Biochemist: The target is an HTH hxlR-type domain-containing protein from Actinomycetota.

Target sequence: MTARKLAPPERSGGASCPVIEGVMGVLGRAWAGAVIEALLVGNTRFTEIARYVGGATDAVLSARLKELCARGLVIRHVEPGPPVSVTYTLTEAGHDAAPVLEAIRAYGQAHPEVTALT

Starting minibinder: SSEEEKLEYYKVVAEAFGMDPDAFIEALKNAEDGEGAKSLKDRVLEAFDQNIAGAKENGDDPDLAELFEKYEKAKNDKKAQAELLKWVRSQ

Backbone model:
Amino acid sequence: MTARKLAPPERSGGASCPVIEGVMGVLGRAWAGAVIEALLVGNTRFTEIARYVGGATDAVLSARLKELCARGLVIRHVEPGPPVSVTYTLTEAGHDAAPVLEAIRAYGQAHPEVTALT
Amino acid sequence: SSEEEKLEYYKVVAEAFGMDPDAFIEALKNAEDGEGAKSLKDRVLEAFDQNIAGAKENGDDPDLAELFEKYEKAKNDKKAQAELLKWVRSQ
């Protein structure tokens, strides 16, 4: 009989750190970081953001912007017309993502194997 | 009533265009006497059409583009108007 001390069971569902999981749920989405970077450098219109990001479809970018708005990182401004126009800006929380994204970039540069499939 | 449903539709669309919906409708009702016999419906649709024309030249937001497409389909189609309302409210 192996007398293993019972380790505490891992929690069901695997969500032992909801803060990190919550943040990764928004910042870890494809193109979310690139959209935030586009806004950080001063792009405010959808076409400008799309040009900066470069590789995402309009549908994906629109979905990311909606998710960022819902999570409180971005505000969508609808300016009445004529003509009606739409711009996007970062909230304080959105601006505070900048050092997080820089840390992610630096990590990926230091560990390029993490960013590539072998 | 049908008139109240139509007015609600105009207000929801106006709000999606970034307008104050009550102020927009009231301004067009008050201007009606100054432009002859045009109906409120005609004035509302003209205002939306002018807004769309200018926004197409300057606006490129996909949700705005989808709003315009759905609005054009819904101009005189009550079923499409109901679908536009559902879409706007789900945004």
């Amino acid at each position: 009989m192996t007398a293993r001390k019972l380790a505490p069971p891992e929690r069901s569902g695997g969500a032992s750190c909801p803060v990190i999981e919550g943040v990764m749920g928004v910042l870890g989405r494809a193109w979310a970081g690139a959209v935030i970077e586009a806004l950080l450098v001063g792009n405010t219109r959808f076409t400008e953001i799309a040009r900066y990001v470069g590789g995402a479809t309009d549908a994906v970018l629109s979905a990311r912007l909606k998710e960022l708005c819902a999570r409180g990182l971005v505000i969508r401004h609808v300016e009445p017309g004529p003509p009606v126009s739409v711009t996007y800006t970062l909230t304080e929380a959105g601006h505070d993502a900048a050092p997080v994204l820089e840390a992610i970039r630096a990590y990926g540069q230091a560990h390029p194997e993490v960013t590539a499939l072998t | 009533s049908s008139e109240e449903e139509k007015l609600e539709y105009y207000k929801v669309v106006a709000e999606a265009f970034g307008m104050d919906p009550d102020a927009f409708i009231e301004a067009l009702k008050n201007a009606e006497d100054g432009e002859g016999a045009k109906s409120l419906k005609d004035r509302v649709l003209e205002a939306f059409d002018q807004n769309i024309a200018g926004a197409k030249e300057n606006g490129d937001d996909p949700d705005l583009a989808e709003l315009f497409e759905k609005y054009e389909k819904a101009k005189n189609d009550k079923k499409a108007q109901a679908e536009l309302l559902k879409w706007v409210r789900s945004q």

Structural biologist: All structures, and all gains or losses in binding, are computed rather than measured.

Biochemist: What does L64F+F68A do in the first round?

Structural biologist: In the binder's fourth helix, Leu64 rests against target Val84 and Val86, and Phe68 against Val84. The variant is predicted to bind much more weakly. It has no reliable placement, but enlarging one side chain while shrinking its neighbour may spoil the fit around these valines.

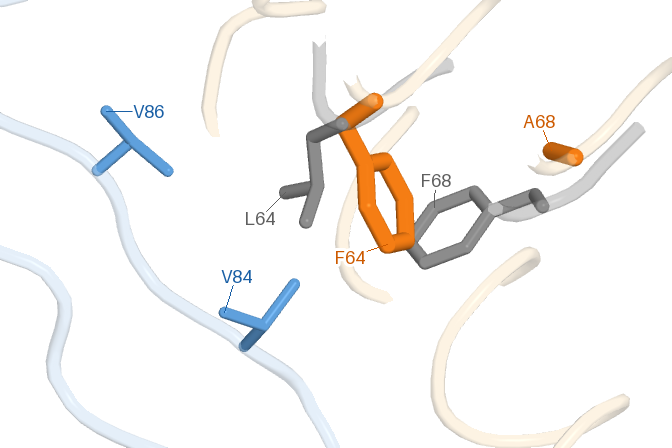
L64F+F68A near target Val84 and Val86, with old side chains gray, new ones orange and target residues blue. The close-ups each come from a single predicted structure, whose polar contacts are dashed; the text goes by what most predictions agree on, which may be fewer bonds.

Biochemist: And D60L+D63P+L64V, again from the start?

Structural biologist: Binder Asp60 touches target Thr47, Asp63 forms a salt bridge with target Lys66, and Leu64 covers the two valines. This version is predicted to bind worse. Its pose is uncertain, though proline cannot keep the salt bridge and valine has less reach than leucine.

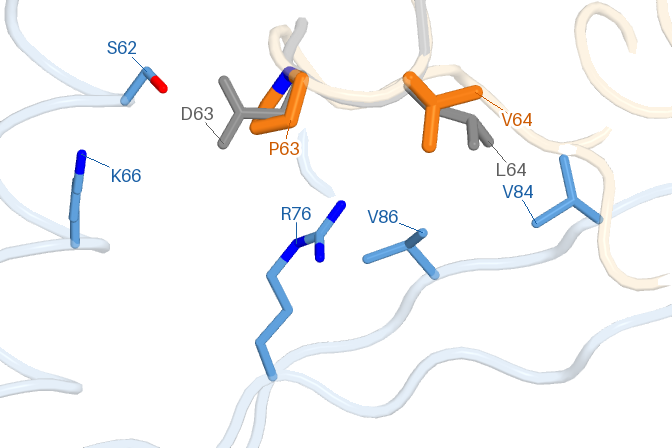
L64V+D63P near target Lys66, Val84 and Val86.

Biochemist: What about N51Q+G54A+L84F?

Structural biologist: In the binder's third helix, Asn51 lies against target Pro82, Pro83 and Val84, hydrogen-bonding to the Val84 backbone, while Gly54 grazes Pro83. The binder's own Leu84 has no steady target contact. The result is predicted to bind more weakly. No dependable pose emerges; perhaps the longer glutamine misplaces the hydrogen-bonding amide.

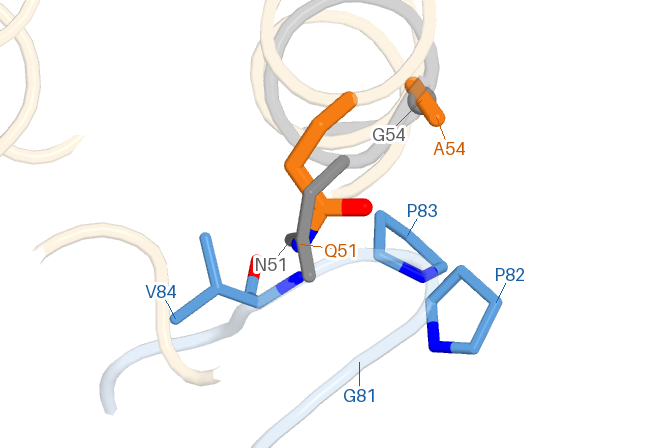
N51Q+G54A beside target Pro82, Pro83 and Val84.

Biochemist: How does F17N+F68R fare?

Structural biologist: Phe17, in the binder's first helix, brushes target Val78, Glu79, Pro80 and Val84, and binder Phe68 leans on Val84. This design is predicted to bind far worse. Its contacts are unresolved, but polar side chains probably suit that hydrophobic patch poorly.

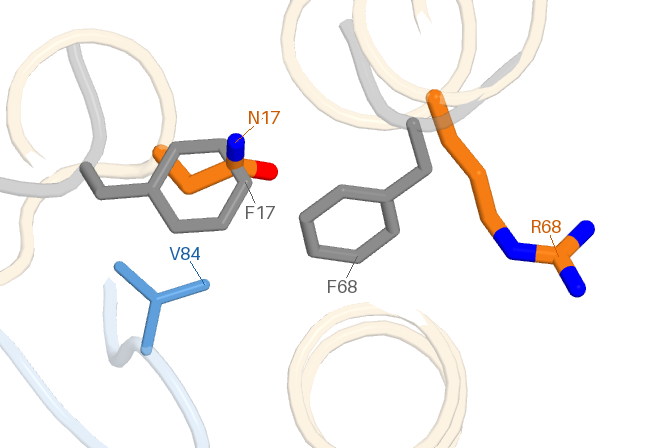
F17N+F68R around target Val84.

Biochemist: And F17N+M19Q+Q91F?

Structural biologist: Besides Phe17's light contacts, binder Met19 skims target Pro80, and Gln91 hydrogen-bonds to target Lys66. The variant is predicted to bind much more weakly. It cannot be placed with confidence, though losing two nonpolar side chains and a hydrogen bond could all contribute.

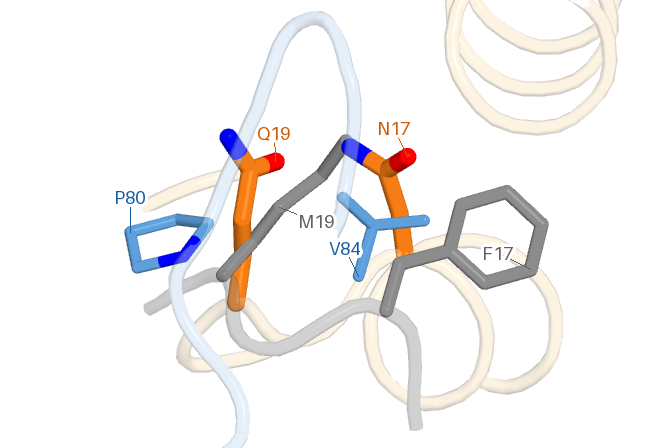
F17N+M19Q laid onto the earlier design's pose, near target Pro80 and Val84.

Biochemist: What happens with G54Y+N76K+L84W?

Structural biologist: Binder Gly54 just reaches target Pro83, while binder Asn76 and Leu84 make no lasting target contact. This combination is predicted to bind far worse, so the start remains the working design. Without a trustworthy pose, crowding by the large rings is only a guess.

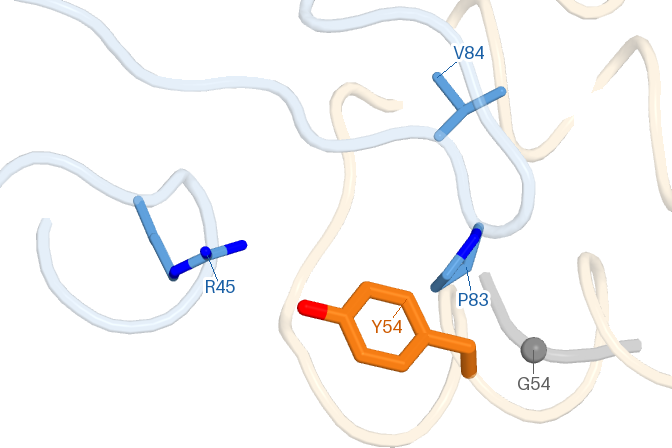
G54Y near target Arg45, Pro83 and Val84.

Biochemist: What does F17M+G36S+D60I do?

Structural biologist: Binder Phe17 only brushes the target around Val84. In the binder's loops, Gly36 has no steady partner and Asp60 touches target Thr47. The variant is predicted to bind better and becomes the working design. Met17 settles against Val84, Ile60 makes no steady contact, and binder Asp61 gains one with target Phe46. Flexible methionine may fit where a rigid ring cannot, although the loop edits could also matter.

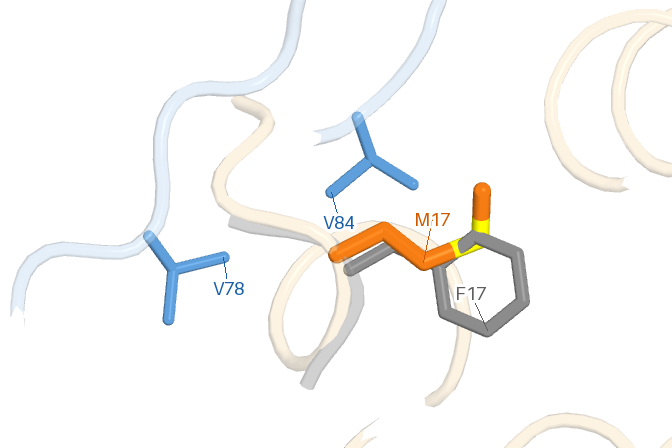
F17M beside target Val78 and Val84.

Biochemist: And D33E+G54Q on that background?

Structural biologist: Binder Asp33 has no stable target contact, and Gly54 grazes target Pro83. This design is predicted to bind more tightly, and both edits carry forward. Glu33 still lacks a target partner, but Gln54 lies against Pro83. Covering the proline ring plausibly helps, and glutamine also favors a helix more than glycine does.

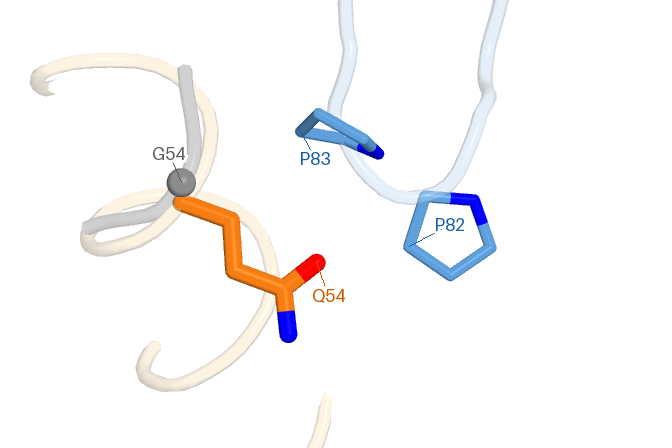
G54Q beside target Pro82 and Pro83.

Biochemist: How about G59D+D63V?

Structural biologist: Gly59, in a binder loop, lightly touches target Arg45, and binder Asp63 pairs with target Lys66. The result is predicted to bind better, making it the working design. Asp59 nestles against target Arg45 and Thr47, hydrogen-bonding to both the backbone and side chain of Thr47. Val63 gives up the salt bridge and rests on target Arg76. A carboxylate is a good hydrogen-bond acceptor, and the new bonds may outweigh the lost pairing.

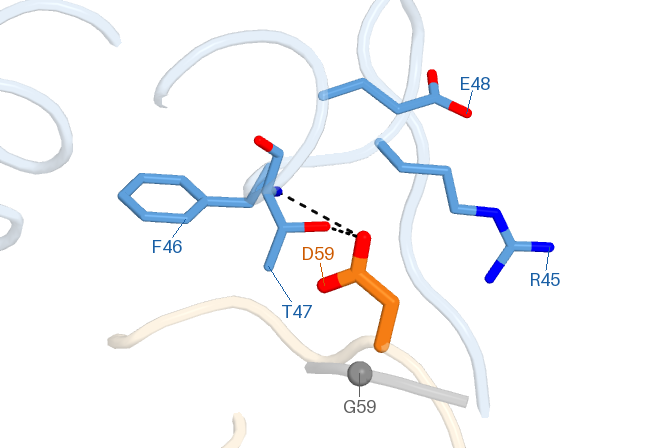
G59D with target Arg45, Phe46, Thr47 and Glu48.

Biochemist: What comes of M17F+L64F+K70L?

Structural biologist: Binder Met17 and Leu64 share target Val84, with Leu64 also on Val86; binder Lys70 has no regular target contact. The variant is predicted to bind much more weakly. Its pose is unclear, but as in the first round, phenylalanine may be too bulky at position 64.

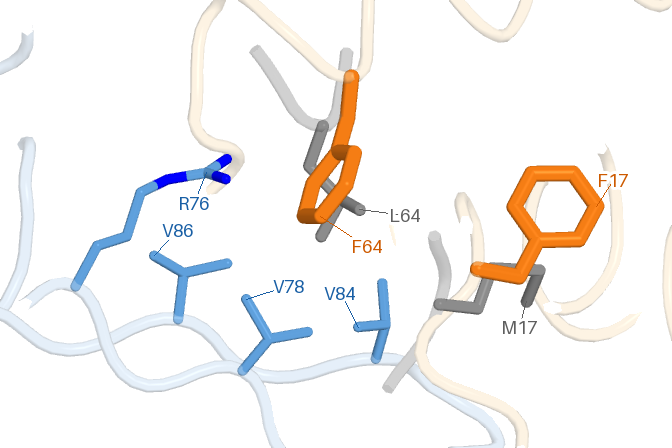
L64F+M17F near target Val78, Val84 and Val86.

Biochemist: And D59G+I60G?

Structural biologist: Binder Asp59 holds target Arg45 and Thr47, while Ile60 now just brushes target Phe46. This version is predicted to bind far worse. No convincing pose results, but glycine cannot supply aspartate's side-chain hydrogen bonds, and two in a row probably loosen the loop.

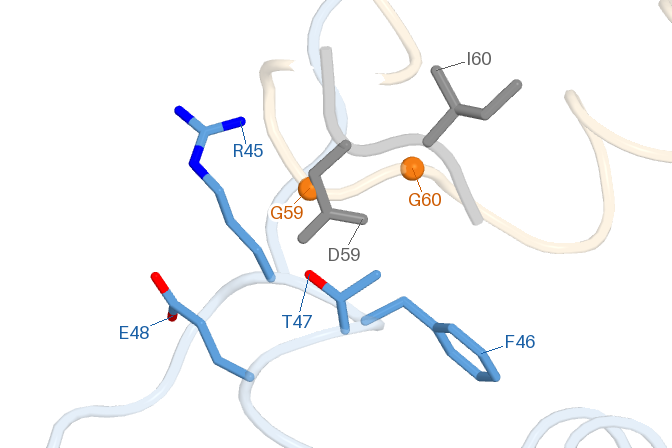
D59G+I60G near target Arg45, Phe46 and Thr47.

Biochemist: What about M19V+L64E?

Structural biologist: In the working design, Met19 sits against target Pro80 and Leu64 against target Val84 and Val86. The edited design is predicted to bind much more weakly. Its geometry is uncertain, though burying a charge against valines would likely be costly.

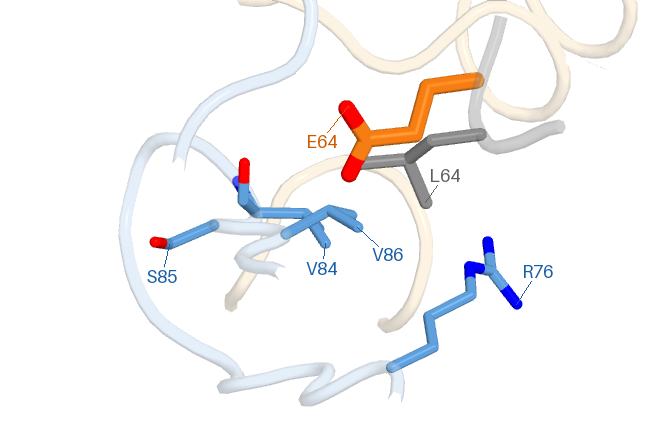
L64E near target Arg76, Val84 and Val86.

Biochemist: How does V63D+L64G+F68L turn out?

Structural biologist: Binder Val63 contacts target Arg76, while Leu64 and Phe68 cover the target's valine patch. This one is predicted to bind far worse. There is no reliable pose to inspect, but glycine removes a hydrophobic side chain and may destabilize the fourth helix.

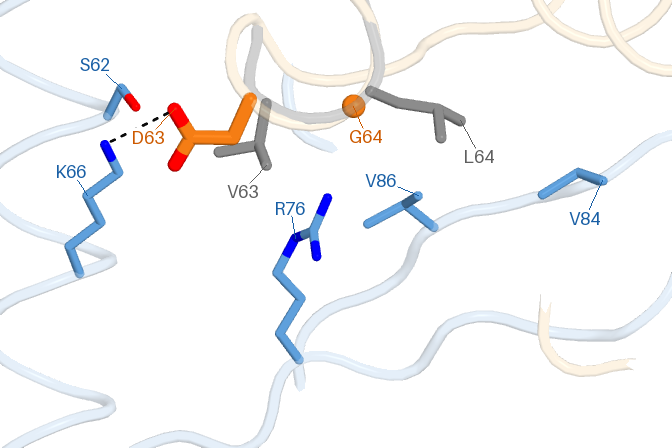
V63D+L64G near target Lys66, Arg76, Val84 and Val86.

Biochemist: And N51D+V63D+L84F?

Structural biologist: Binder Asn51 now hydrogen-bonds to the target backbone at both Pro80 and Val84. Val63 meets target Arg76, and binder Leu84 has no steady target partner. The variant is predicted to bind more weakly. Asp51 keeps the packing and the Val84 bond but loses the Pro80 bond, probably because aspartate lacks the amide's hydrogen donor. Binder Met19 also loses Pro80, while Asp63 regains target Lys66 and Phe84 stays unengaged.

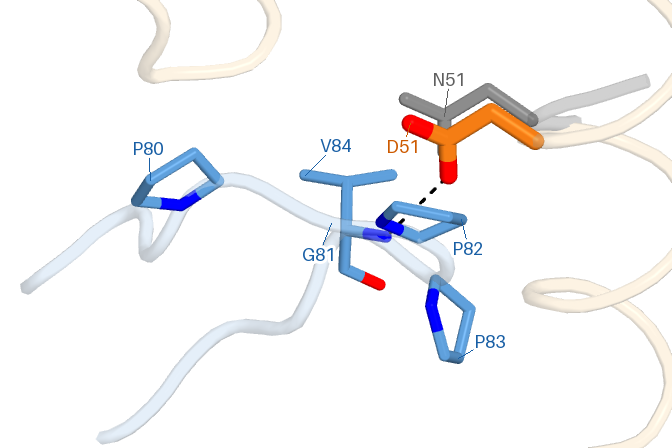
N51D beside the target loop from Pro80 to Val84.

Biochemist: What does M17F+S39A+Q54A do?

Structural biologist: Binder Met17 touches target Val84, Gln54 touches target Pro83, and Ser39 has no consistent contact. This design is predicted to bind worse. Phe17 and Ala54 keep the same partners, but binder Ala55 loses Val84, which suggests a subtly poorer fit around the target loop.

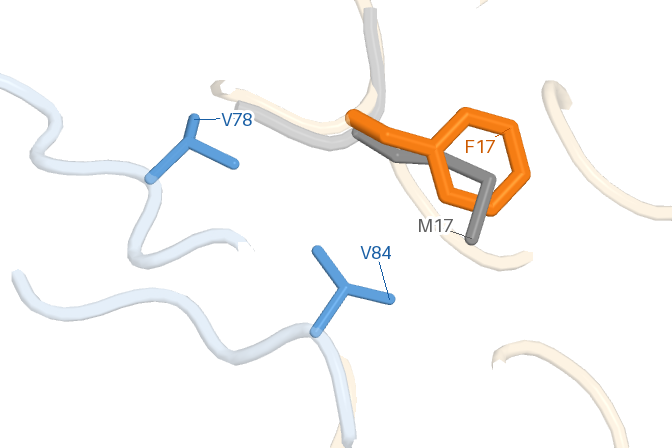
M17F beside target Val78 and Val84.

Biochemist: How about M17G+V63Y?

Structural biologist: Binder Met17 and Val63 rest on target Val84 and Arg76, respectively. The variant is predicted to bind much more weakly. Gly17 only skims target Val78, and Tyr63 hardly meets Arg76, so lost packing at both sites is the likely cause.

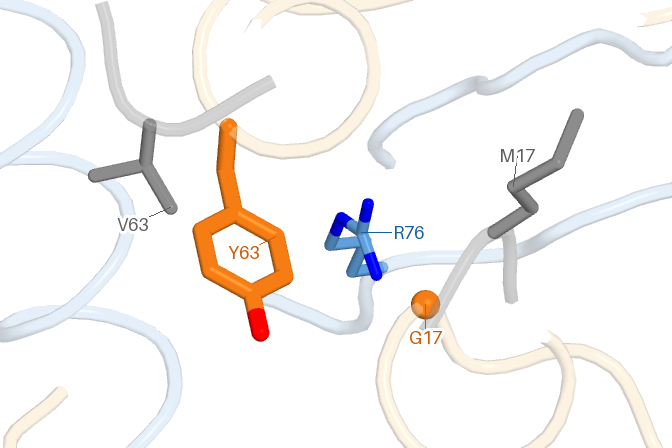
M17G+V63Y near target Arg76, with the old binder laid onto the new pose.

Biochemist: And M17F+D59G?

Structural biologist: Binder Met17 lies on target Val84, and Asp59 engages target Arg45 and Thr47. Restoring both starting residues gives a design predicted to bind worse. Phe17 still reaches Val84, but Gly59 holds no steady contact, pointing to the lost Thr47 hydrogen bonds as a probable cost.

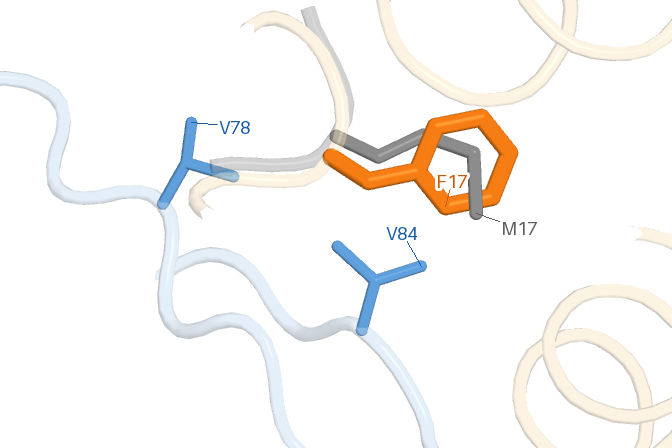
M17F with target Val78 and Val84.

Biochemist: Which design is best overall?

Structural biologist: The working design from round nine, carrying F17M+D33E+G36S+G54Q+G59D+D60I+D63V. It is predicted to bind far more tightly than the start, with a confidently modelled interface.

Its sequence: SSEEEKLEYYKVVAEAMGMDPDAFIEALKNAEEGESAKSLKDRVLEAFDQNIAQAKENDIDPVLAELFEKYEKAKNDKKAQAELLKWVRSQ

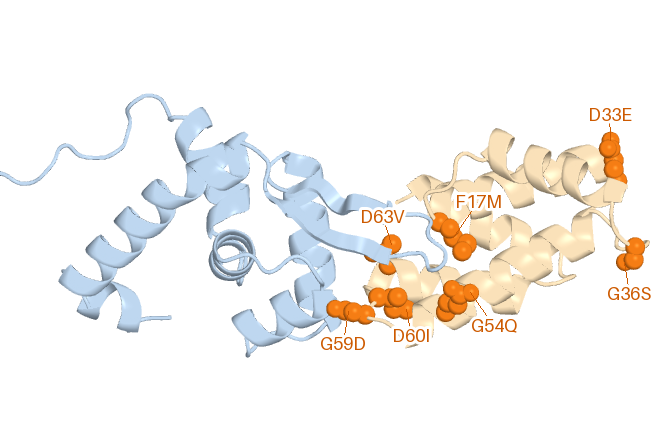
The final complex, with the target pale blue, the binder pale orange and side chains that differ from the start as orange spheres.

Biochemist: So what does this target want from a binder?

Structural biologist: Every round combined edits, so individual preferences are inferences. The predictions favor fitted hydrophobic cover for target Val84 and Val86, supplied by binder Met17, Ala55, Leu64 and Phe68. Along the target's proline-rich loop, they favor binder Asn51 bonding to the backbone, with Met19 on Pro80 and Gln54 on Pro83. At target Thr47, they favor an acceptor such as binder Asp59.

Binder Asp61 pairs with target Arg76 and hydrogen-bonds to Tyr88, while binder Pro62 meets target Phe46 and Ser62, though neither binder position was varied. Binder Val63 on Arg76 and Gln91 bonding to Lys66 complete the interface.

The predictions argue against charge, aromatic bulk or shorter side chains at binder position 64, against replacing Asn51 or Phe68, and against asparagine or glycine at 17 and glycine at 59.